# Editing a minibinder against a fungal ubiquitin-like protein

The target is a ubiquitin-like domain-containing protein from Agaricomycetes, possibly a single domain of it.

Target sequence: MGVGEEGEDIKPKLNVNIEYEGQICTMKLKSVTPFAKVFQAAEKRFNKEPGTLKFLFEGQRLRAEMTPAEVAMEDGDTIDAHLEQLGGAHCGQSMAST

Starting binder sequence: SEFRLELVNGKASKRFVREQIREAERIKRRGEAERYHEITQRMQKNGVRIHMSFDIDEGDGESDEEVLNMLLVAMEILLRRLRNQ

Predicted complex (target, then binder):
């Protein structure tokens, strides 16, 4: 009964929301698209350098090689973006003077 | 692909929105479309929630100029809503 298309042609793309400090980017993507593309696009649109944001979904930190399908993401789900801990963590010192 | 603006707490005035439209038009004429981020930051600080939608499987999505054009349209819609209140 379940033998139809190879899956990706019959599954609609997901609308995934990425929220960062009151800004929302909604990205349309296939459930098999790696989050690497999501992170790159989000950092560009939020005007952040690559690697400066971390992305959480339901408390789970997402990795660039993961996909929406692997974390059971559904249409309309939201990823929470936060600043990664900045480079001032080397020795536990304040980052303000450098 | 779309840009939508939502007034969150009533701080943004018609004058403020009009000024942002003028700035966006200036940025566009000067070919400095990446500066749209400055406009979105000011909108956000003035109680406007910003929603951007892109299809990222189609390459890298919209260019900065396409985003700036979408922002201009959204700001004009917001301005009209404010005028009709």
């Amino acid at each position: 009964m379940g033998v139809g298309e190879e899956g990706e042609d019959i599954k609609p793309k997901l609308n995934v929301n990425i929220e960062y400090e009151g800004q929302i980017c909604t990205m349309k993507l296939k459930s098999v698209t790696p989050f690497a593309k999501v992170f790159q696009a989000a950092e560009k649109r939020f005007n952040k350098e690559p690697g400066t944001l971390k992305f959480l979904f339901e408390g789970q930190r997402l990795r660039a090689e993961m996909t929406p399908a692997e974390v059971a993401m559904e249409d309309g789900d939201t990823i929470d973006a936060h600043l990664e801990q900045l480079g001032g963590a080397h020795c536990g010192q304040s980052m303000a003077s450098t | 692909s779309e840009f939508r603006l939502e007034l969150v707490n009533g701080k943004a005035s018609k004058r403020f929105v009009r000024e942002q439209i003028r700035e966006a038009e200036r940025i566009k004429r000067r070919g400095e479309a990446e500066r749209y981020h400055e406009i979105t930051q000011r909108m956000q600080k003035n109680g406007v929630r910003i929603h951007m939608s892109f299809d990222i499987d189609e390459g890298d999505g919209e260019s900065d100029e396409e985003v700036l054009n979408m922002l201009l349209v959204a700001m004009e819609i917001l301005l009209r809503r404010l005028r009709n209140q």

Every structure and binding outcome here is a computed prediction, not a measurement.

## Trial 1

The starting binder is the first template, the best design so far. Its Gln44 hydrogen-bonds to target Gln23 and the Glu21 backbone, while its Ser63 grazes target Arg45. What does Gln44→Thr + Ser63→Gln do?

Result: Predicted binding is about the same, and the template stays. Thr44 rests against target Gly22, and Gln63 finds no lasting partner. The hydrogen bonds of Gln44 appear dispensable.

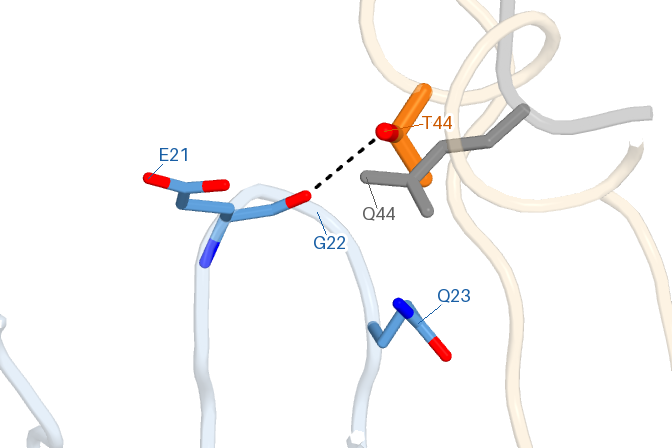
Gln44→Thr near target Glu21, Gly22 and Gln23, with the old side chain gray, the new one orange and target residues blue. Each close-up shows one of several predicted models, with close polar atoms joined by dashes; a bond that most other predictions lack is treated as absent in the text.

## Trial 2

Binder Met52, on a strand paired with the target's, touches target Cys25. In the following loop, binder Ile56 nestles among target Met27, Leu29, Lys37 and Val38. How does Met52→Phe + Ile56→Trp fare?

Result: The pair is predicted to weaken binding and is dropped. Phe52 adds contact with target Arg45, while Trp56 reaches target Ala41 but loses Met27 and Val38. The indole may fit this hydrophobic patch poorly, though either edit could be responsible.

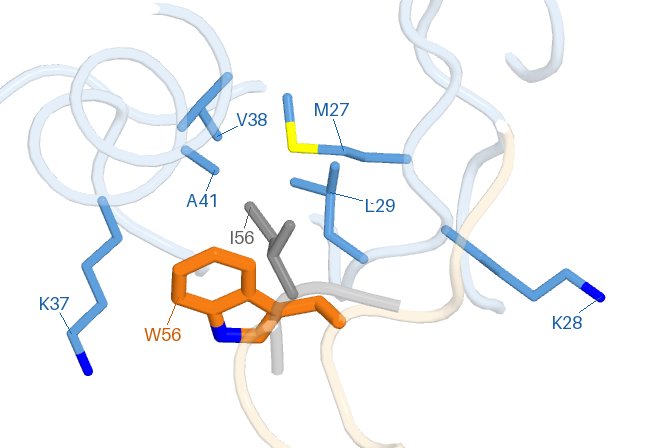
Ile56→Trp among target Met27, Leu29, Lys37, Val38 and Ala41.

## Trial 3

Binder Ser53, on the strand, only brushes target Thr26, as loop residue Ser63 does target Arg45. Does Ser53→Arg + Ser63→Gln matter?

Result: The variant scores about level with the template, which is retained. Arg53 lies against target Thr26, and binder Gln63 remains peripheral. Extra contact need not bring a predicted gain.

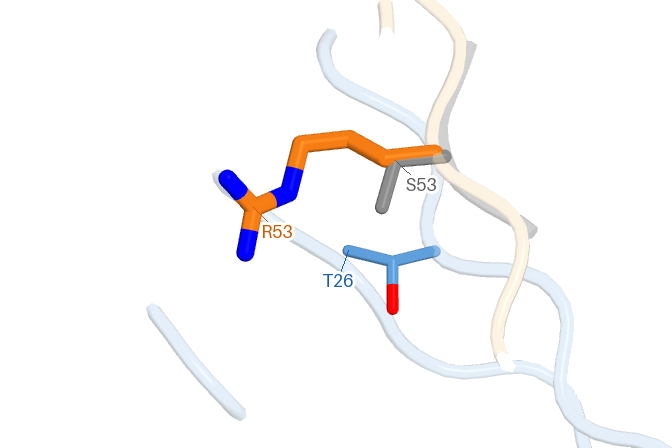
Ser53→Arg beside target Thr26.

## Trial 4

Binder His51 skims target Ile24. Its neighbor Met52 touches target Cys25 and forms backbone hydrogen bonds with Ile24 and Thr26. What follows from His51→Leu + Met52→Ile?

Result: Predicted binding is essentially unchanged, so neither edit is kept. Leu51 has no consistent contact, and Ile52 retains only the bond to target Thr26. Binder Phe54 gains packing against target Met27 and Ala41, which may compensate.

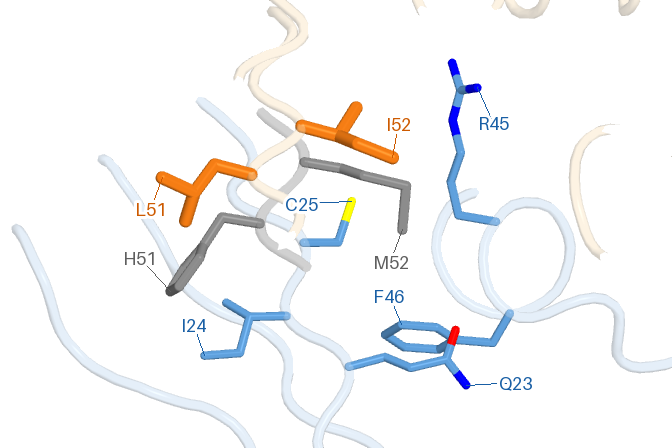
His51→Leu + Met52→Ile near target Gln23, Ile24, Cys25 and Arg45.

## Trial 5

From its helix, binder Gln44 hydrogen-bonds to target Glu21 and Gln23, while binder Ile56 occupies the patch around target Met27 and Val38. What happens with Gln44→Val + Ile56→Leu?

Result: The pair is predicted to strengthen binding and becomes the template. Val44 packs against target Gly22. Leu56 keeps the patch contacts, and its backbone gains a hydrogen bond to target Lys37. Leucine's shape may suit the patch better, but the two contributions cannot be separated.

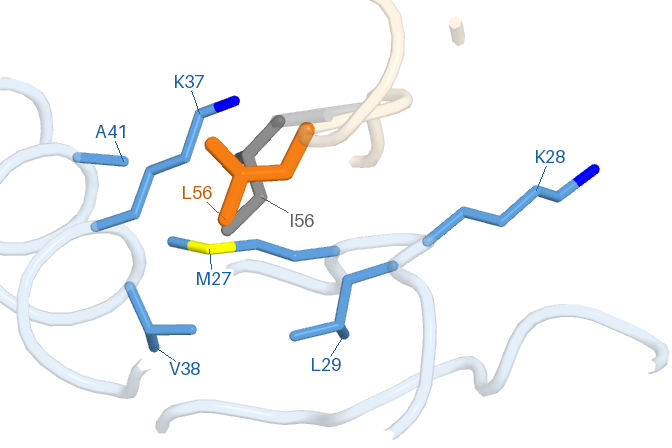
Ile56→Leu among target Met27, Leu29, Lys37 and Val38.

## Trial 6

Early in the binder's pairing strand, Ile50 touches target Gln23 and makes backbone hydrogen bonds with Gly22 and Ile24. What is the effect of Ile50→Pro?

Result: Predicted binding is much stronger, and the edit joins the template. Pro50 keeps the contacts with target Gln23 and Ile24 but, lacking an amide hydrogen, loses the Gly22 bond. Binder His51 now hydrogen-bonds to target Thr26. Proline's ring plausibly holds the backbone in a shape suited to pairing.

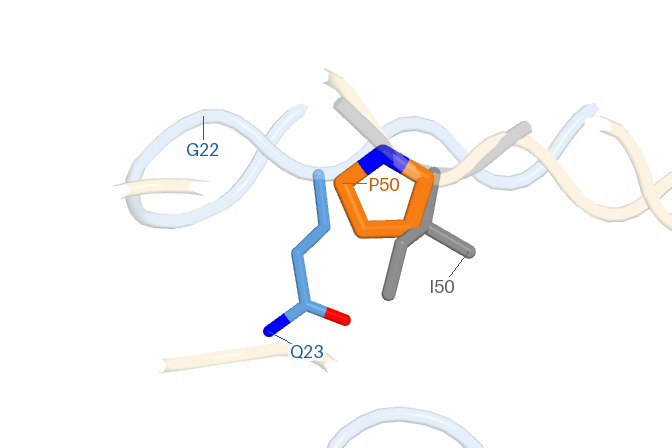
Ile50→Pro beside target Gly22 and Gln23.

## Trial 7

Binder His51 lies against target Ile24 and hydrogen-bonds to Thr26. How does His51→Tyr compare?

Result: It scores far below the template and is discarded. Tyr51 still touches target Ile24 but loses the Thr26 bond, perhaps because its hydroxyl sits too far out. Leucine was tolerated in trial 4, before that bond appeared, so histidine's value may depend on context.

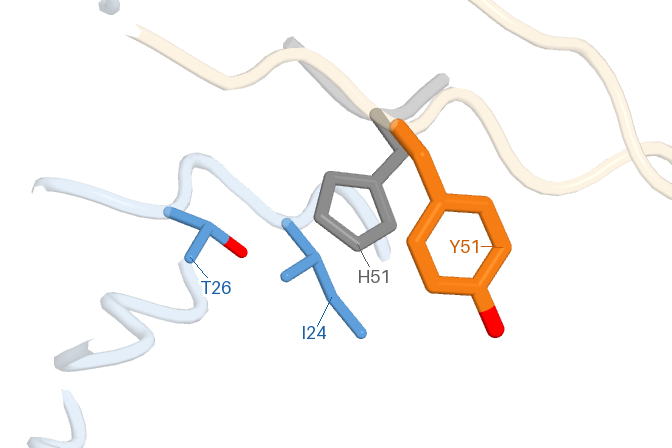
His51→Tyr beside target Ile24 and Thr26.

## Trial 8

On the binder strand, Ser53 grazes target Thr26, while binder Phe54 spans Cys25 and Met27 on the target's strand and Ala41 and Arg45 on its helix. What does Ser53→Ile + Phe54→Ile do?

Result: The pair is predicted to destabilize the complex greatly, and the template stands. Ile53 touches target Thr26 and Lys28. Ile54 keeps its strand contacts but no longer reaches the helix. Losing that aromatic bridge is a likely cause, although the edit is not tested alone.

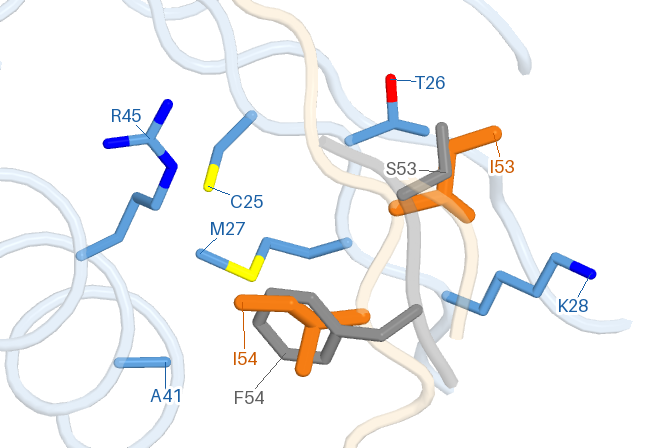
Ser53→Ile + Phe54→Ile near target Cys25, Thr26, Met27, Ala41 and Arg45.

## Trial 9

Binder Pro50 rests on target Gln23, and binder His51 engages target Ile24 and Thr26. Where does Pro50→Tyr + His51→Tyr land?

Result: Predicted binding is much weaker, so both edits are dropped. The tyrosines keep the packing on target Gln23 and Ile24, but the Thr26 bond disappears. Since Tyr51 alone is already costly, the share due to Tyr50 is unclear.

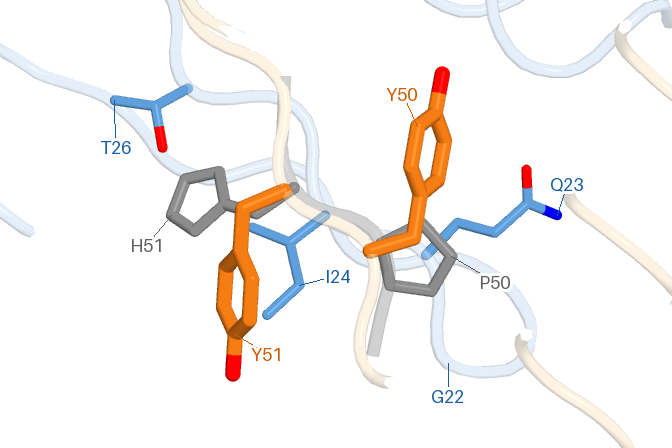
Pro50→Tyr + His51→Tyr along target Gly22, Gln23, Ile24 and Thr26.

## Trial 10

Binder loop residue Asp60 forms a salt bridge with target Lys44, and binder helix residue Val67 just reaches target Arg45. What comes of Asp60→Glu + Val67→Ile?

Result: Predicted binding hardly moves, and the template stays. Glu60 loses the bridge, Ile67 packs against target Arg45, and binder Asp57 pairs with target Lys37. These changes may offset one another.

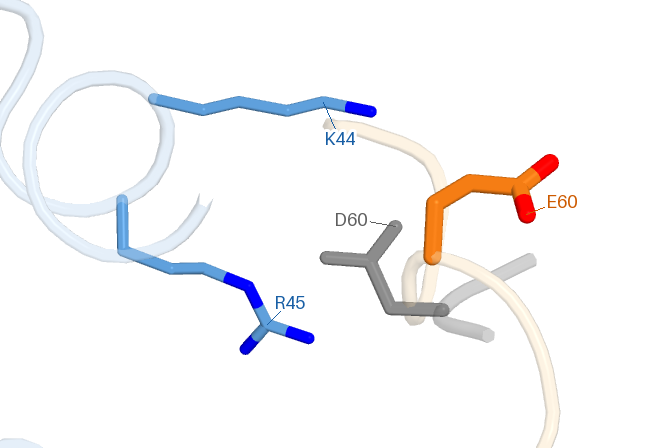
Asp60→Glu near target Lys44 and Arg45.

## Trial 11

Binder Val44 and Pro50 sit against target Gly22 and Gln23, respectively. How does the more polar Val44→Thr + Pro50→Gln perform?

Result: It scores far below the template and is set aside. The binder cannot be placed reliably, so contacts offer no explanation. Threonine was tolerated in trial 1, which tentatively points to the loss of proline.

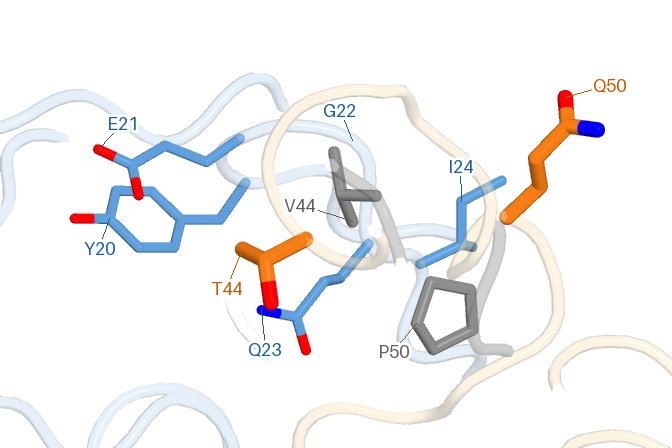
Val44→Thr + Pro50→Gln overlaid on the template's pose, near target Glu21, Gly22, Gln23 and Ile24.

## Trial 12

In the binder loop, Asp57 forms a salt bridge with target Lys13, while binder Glu62 lightly touches target Lys44 and Arg45. What does Asp57→Glu + Glu62→Pro change?

Result: The pair is predicted to improve binding and is carried forward. Glu57 packs against target Lys13, Leu29 and Lys30, and hydrogen-bonds to Thr33 and the Lys30 backbone. The backbone of Pro62 bonds to target Arg45. Longer reach, a stiffer loop or both could explain the gain.

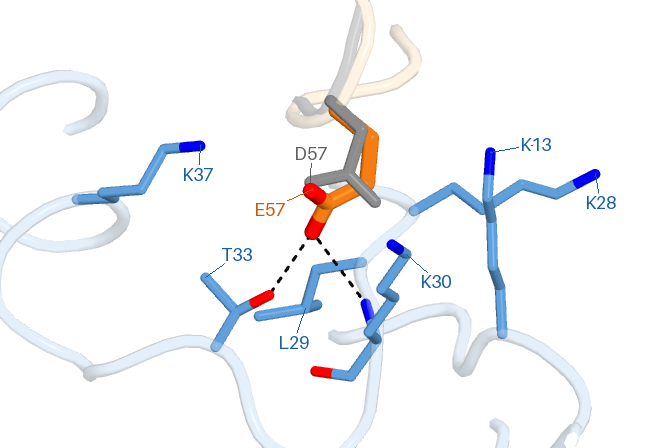
Asp57→Glu among target Lys13, Leu29, Lys30 and Thr33.

## Trial 13

Binder Met52 pairs with the target strand and now touches target Arg45, while binder Leu56 covers the hydrophobic patch. What happens with Met52→Glu + Leu56→Gly?

Result: The edits are predicted to impair binding severely and are not kept. No dependable bound arrangement emerges. Glycine removes the patch's packing partner, and glutamate may be costly to bury, but both explanations are conjecture.

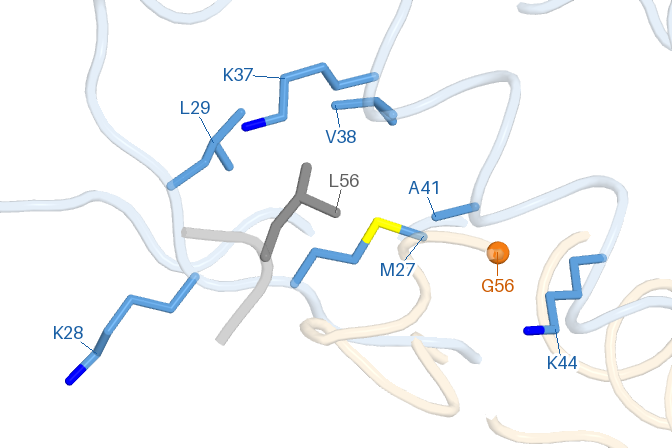
Leu56→Gly overlaid on the template's pose, near target Met27, Leu29, Lys37 and Val38.

## Trial 14

Binder Leu56 contacts target Met27, Leu29, Lys37 and Val38. What does Leu56→Trp do on its own?

Result: Predicted binding is far weaker, and leucine stays. Trp56 touches target Lys37 and Ala41 but leaves Met27, Leu29 and Val38, and binder Asp60 loses its salt bridge. The ring seems too bulky to settle where leucine does.

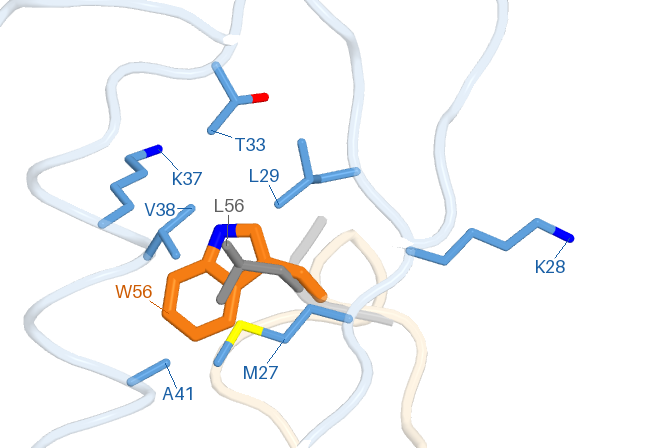
Leu56→Trp among target Met27, Leu29, Lys37, Val38 and Ala41.

## Trial 15

Binder Val44 touches target Gly22, and binder Glu57 engages target Lys13, Leu29, Lys30 and Thr33. How does Val44→Asn + Glu57→Gln fare?

Result: It scores below the template, which is retained. Asn44 bonds to the target's Glu21 backbone and touches Gln23. Gln57 keeps only the packing on target Lys30 and the Thr33 bond. Removing a negative charge near lysines may hurt, though Asn44 could contribute.

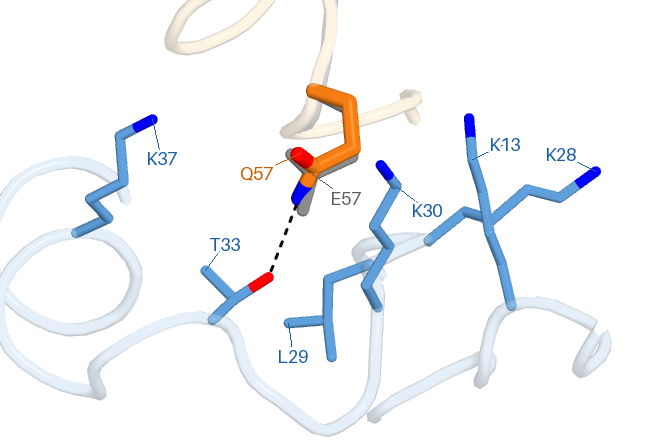
Glu57→Gln among target Lys13, Leu29, Lys30 and Thr33.

## Trial 16

Binder Pro50 meets target Gln23 and shares a backbone hydrogen bond with Ile24. What follows from Pro50→His?

Result: The edit is predicted to weaken binding sharply and is dropped. His50 preserves both contacts and adds a hydrogen bond to target Gln23. Contacts therefore do not explain the loss, which fits the idea that proline helps through backbone shape.

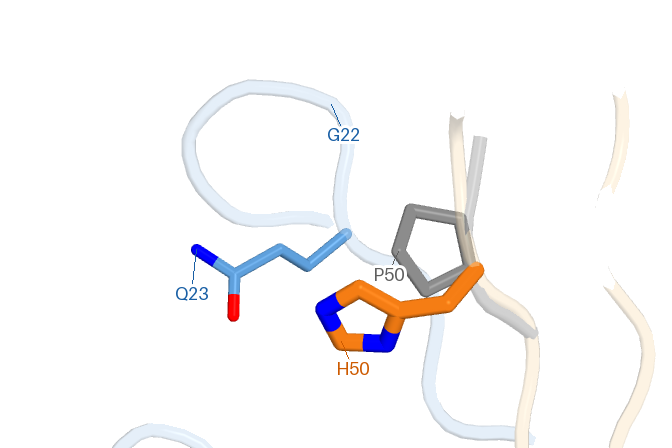
Pro50→His beside target Gly22 and Gln23.

## Trial 17

Ending the binder strand, Asp55 forms a salt bridge with target Lys13 and touches Lys28. Binder Pro62 bonds through its backbone to target Arg45. What is the effect of Asp55→Thr + Pro62→Ala?

Result: The pair is predicted to destabilize the complex and is not adopted. Thr55 still touches target Lys28 but loses the bridge, while Ala62 keeps the backbone bond. Lost charge pairing or a looser loop could be responsible.

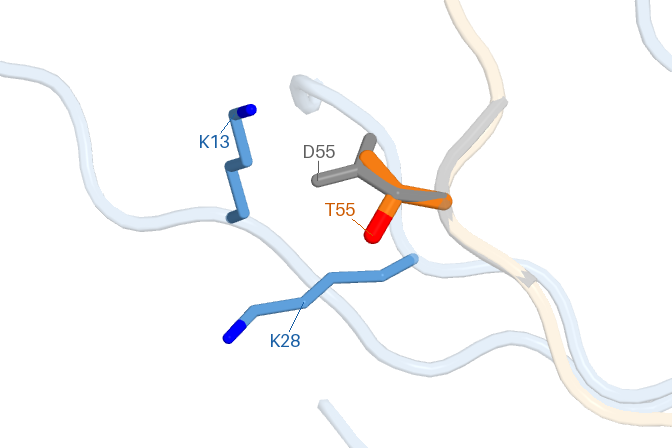
Asp55→Thr beside target Lys13 and Lys28.

## Trial 18

Binder helix residue His37 leans on target Asn47, and binder Leu56 sits in the hydrophobic patch. How does His37→Thr + Leu56→Asp compare?

Result: Predicted binding is much weaker, leaving the template unchanged. Thr37 still touches target Asn47. Asp56 forms a salt bridge with target Lys13 but abandons Met27 and Val38, and binder Glu57 loses its hold on target Leu29 and Lys30. A new charge pair apparently cannot replace this packing, though neither edit is isolated.

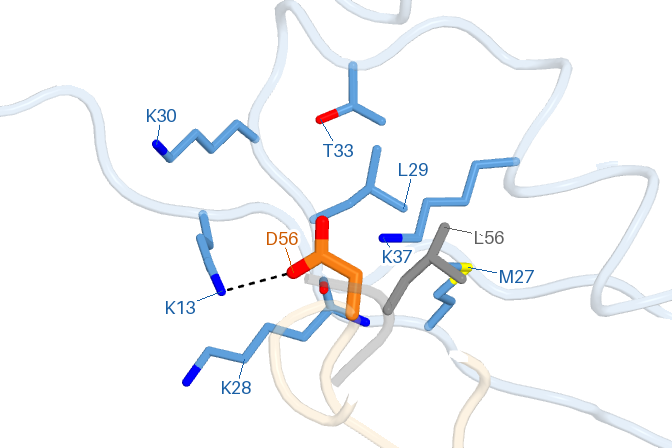
Leu56→Asp near target Lys13, Met27, Leu29 and Lys37.

## Trial 19

Binder Val44 rests on target Gly22, and binder Leu56 on target Met27, Leu29, Lys37 and Val38. What does Val44→Tyr + Leu56→Tyr do?

Result: The variant scores far below the template and is discarded. Tyr44 adds a bond to the target's Glu21 backbone, while Tyr56 trades target Leu29 and Val38 for Ala41. Binder His51 also loses its bond to target Thr26, so either ring may be disturbing the fit.

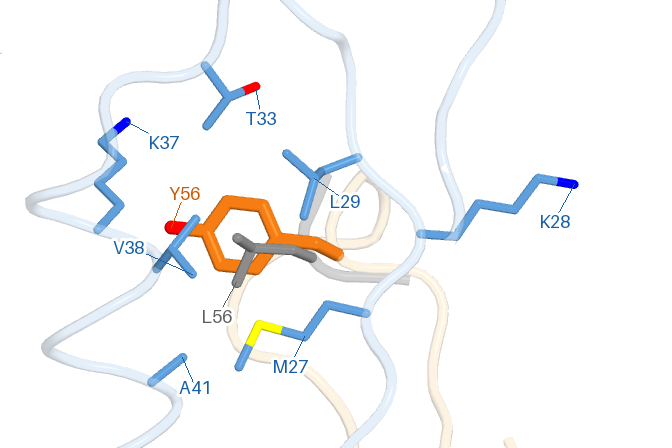
Leu56→Tyr among target Met27, Leu29, Lys37, Val38 and Ala41.

## What the target wants from a binder

The best design, from trial 12, carries Gln44→Val + Ile50→Pro + Ile56→Leu + Asp57→Glu + Glu62→Pro. It scores far above the start, and its interface is predicted with confidence.

Final sequence: SEFRLELVNGKASKRFVREQIREAERIKRRGEAERYHEITQRMVKNGVRPHMSFDLEEGDGPSDEEVLNMLLVAMEILLRRLRNQ

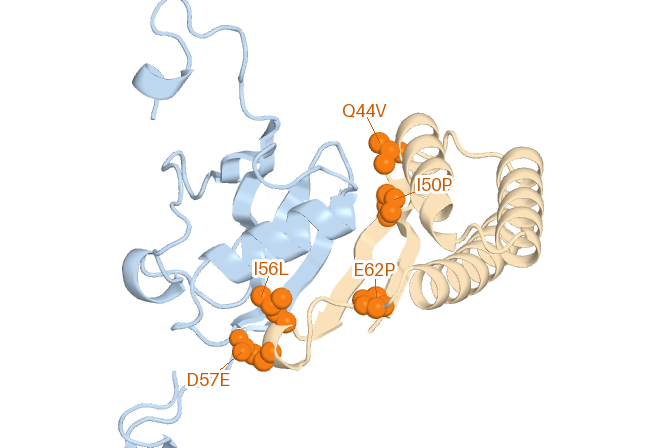
The whole final complex, with the target pale blue, the binder pale orange and side chains that differ from the start as orange spheres.

The predictions favor a binder strand whose backbone pairs with target Ile24, Thr26 and Lys28. Single edits give the clearest support to three binder residues: a rigid proline at 50, a histidine at 51 that can hydrogen-bond to target Thr26, and a medium-sized aliphatic leucine at 56 against target Met27, Leu29 and Val38.

Paired edits suggest, less firmly, an aromatic ring at binder position 54 to span the target's strand and helix, and acidic side chains at 55 and 57 near target Lys13. Binder Val44, Met52 and Pro62 belong to the favored combination, but their individual value is unresolved.

The predictions argue against replacing Pro50, putting tyrosine at 51, or placing a large aromatic at 56, and probably against glycine or aspartate there too. They favor keeping the strand's shape and the hydrophobic fit over simply adding contacts.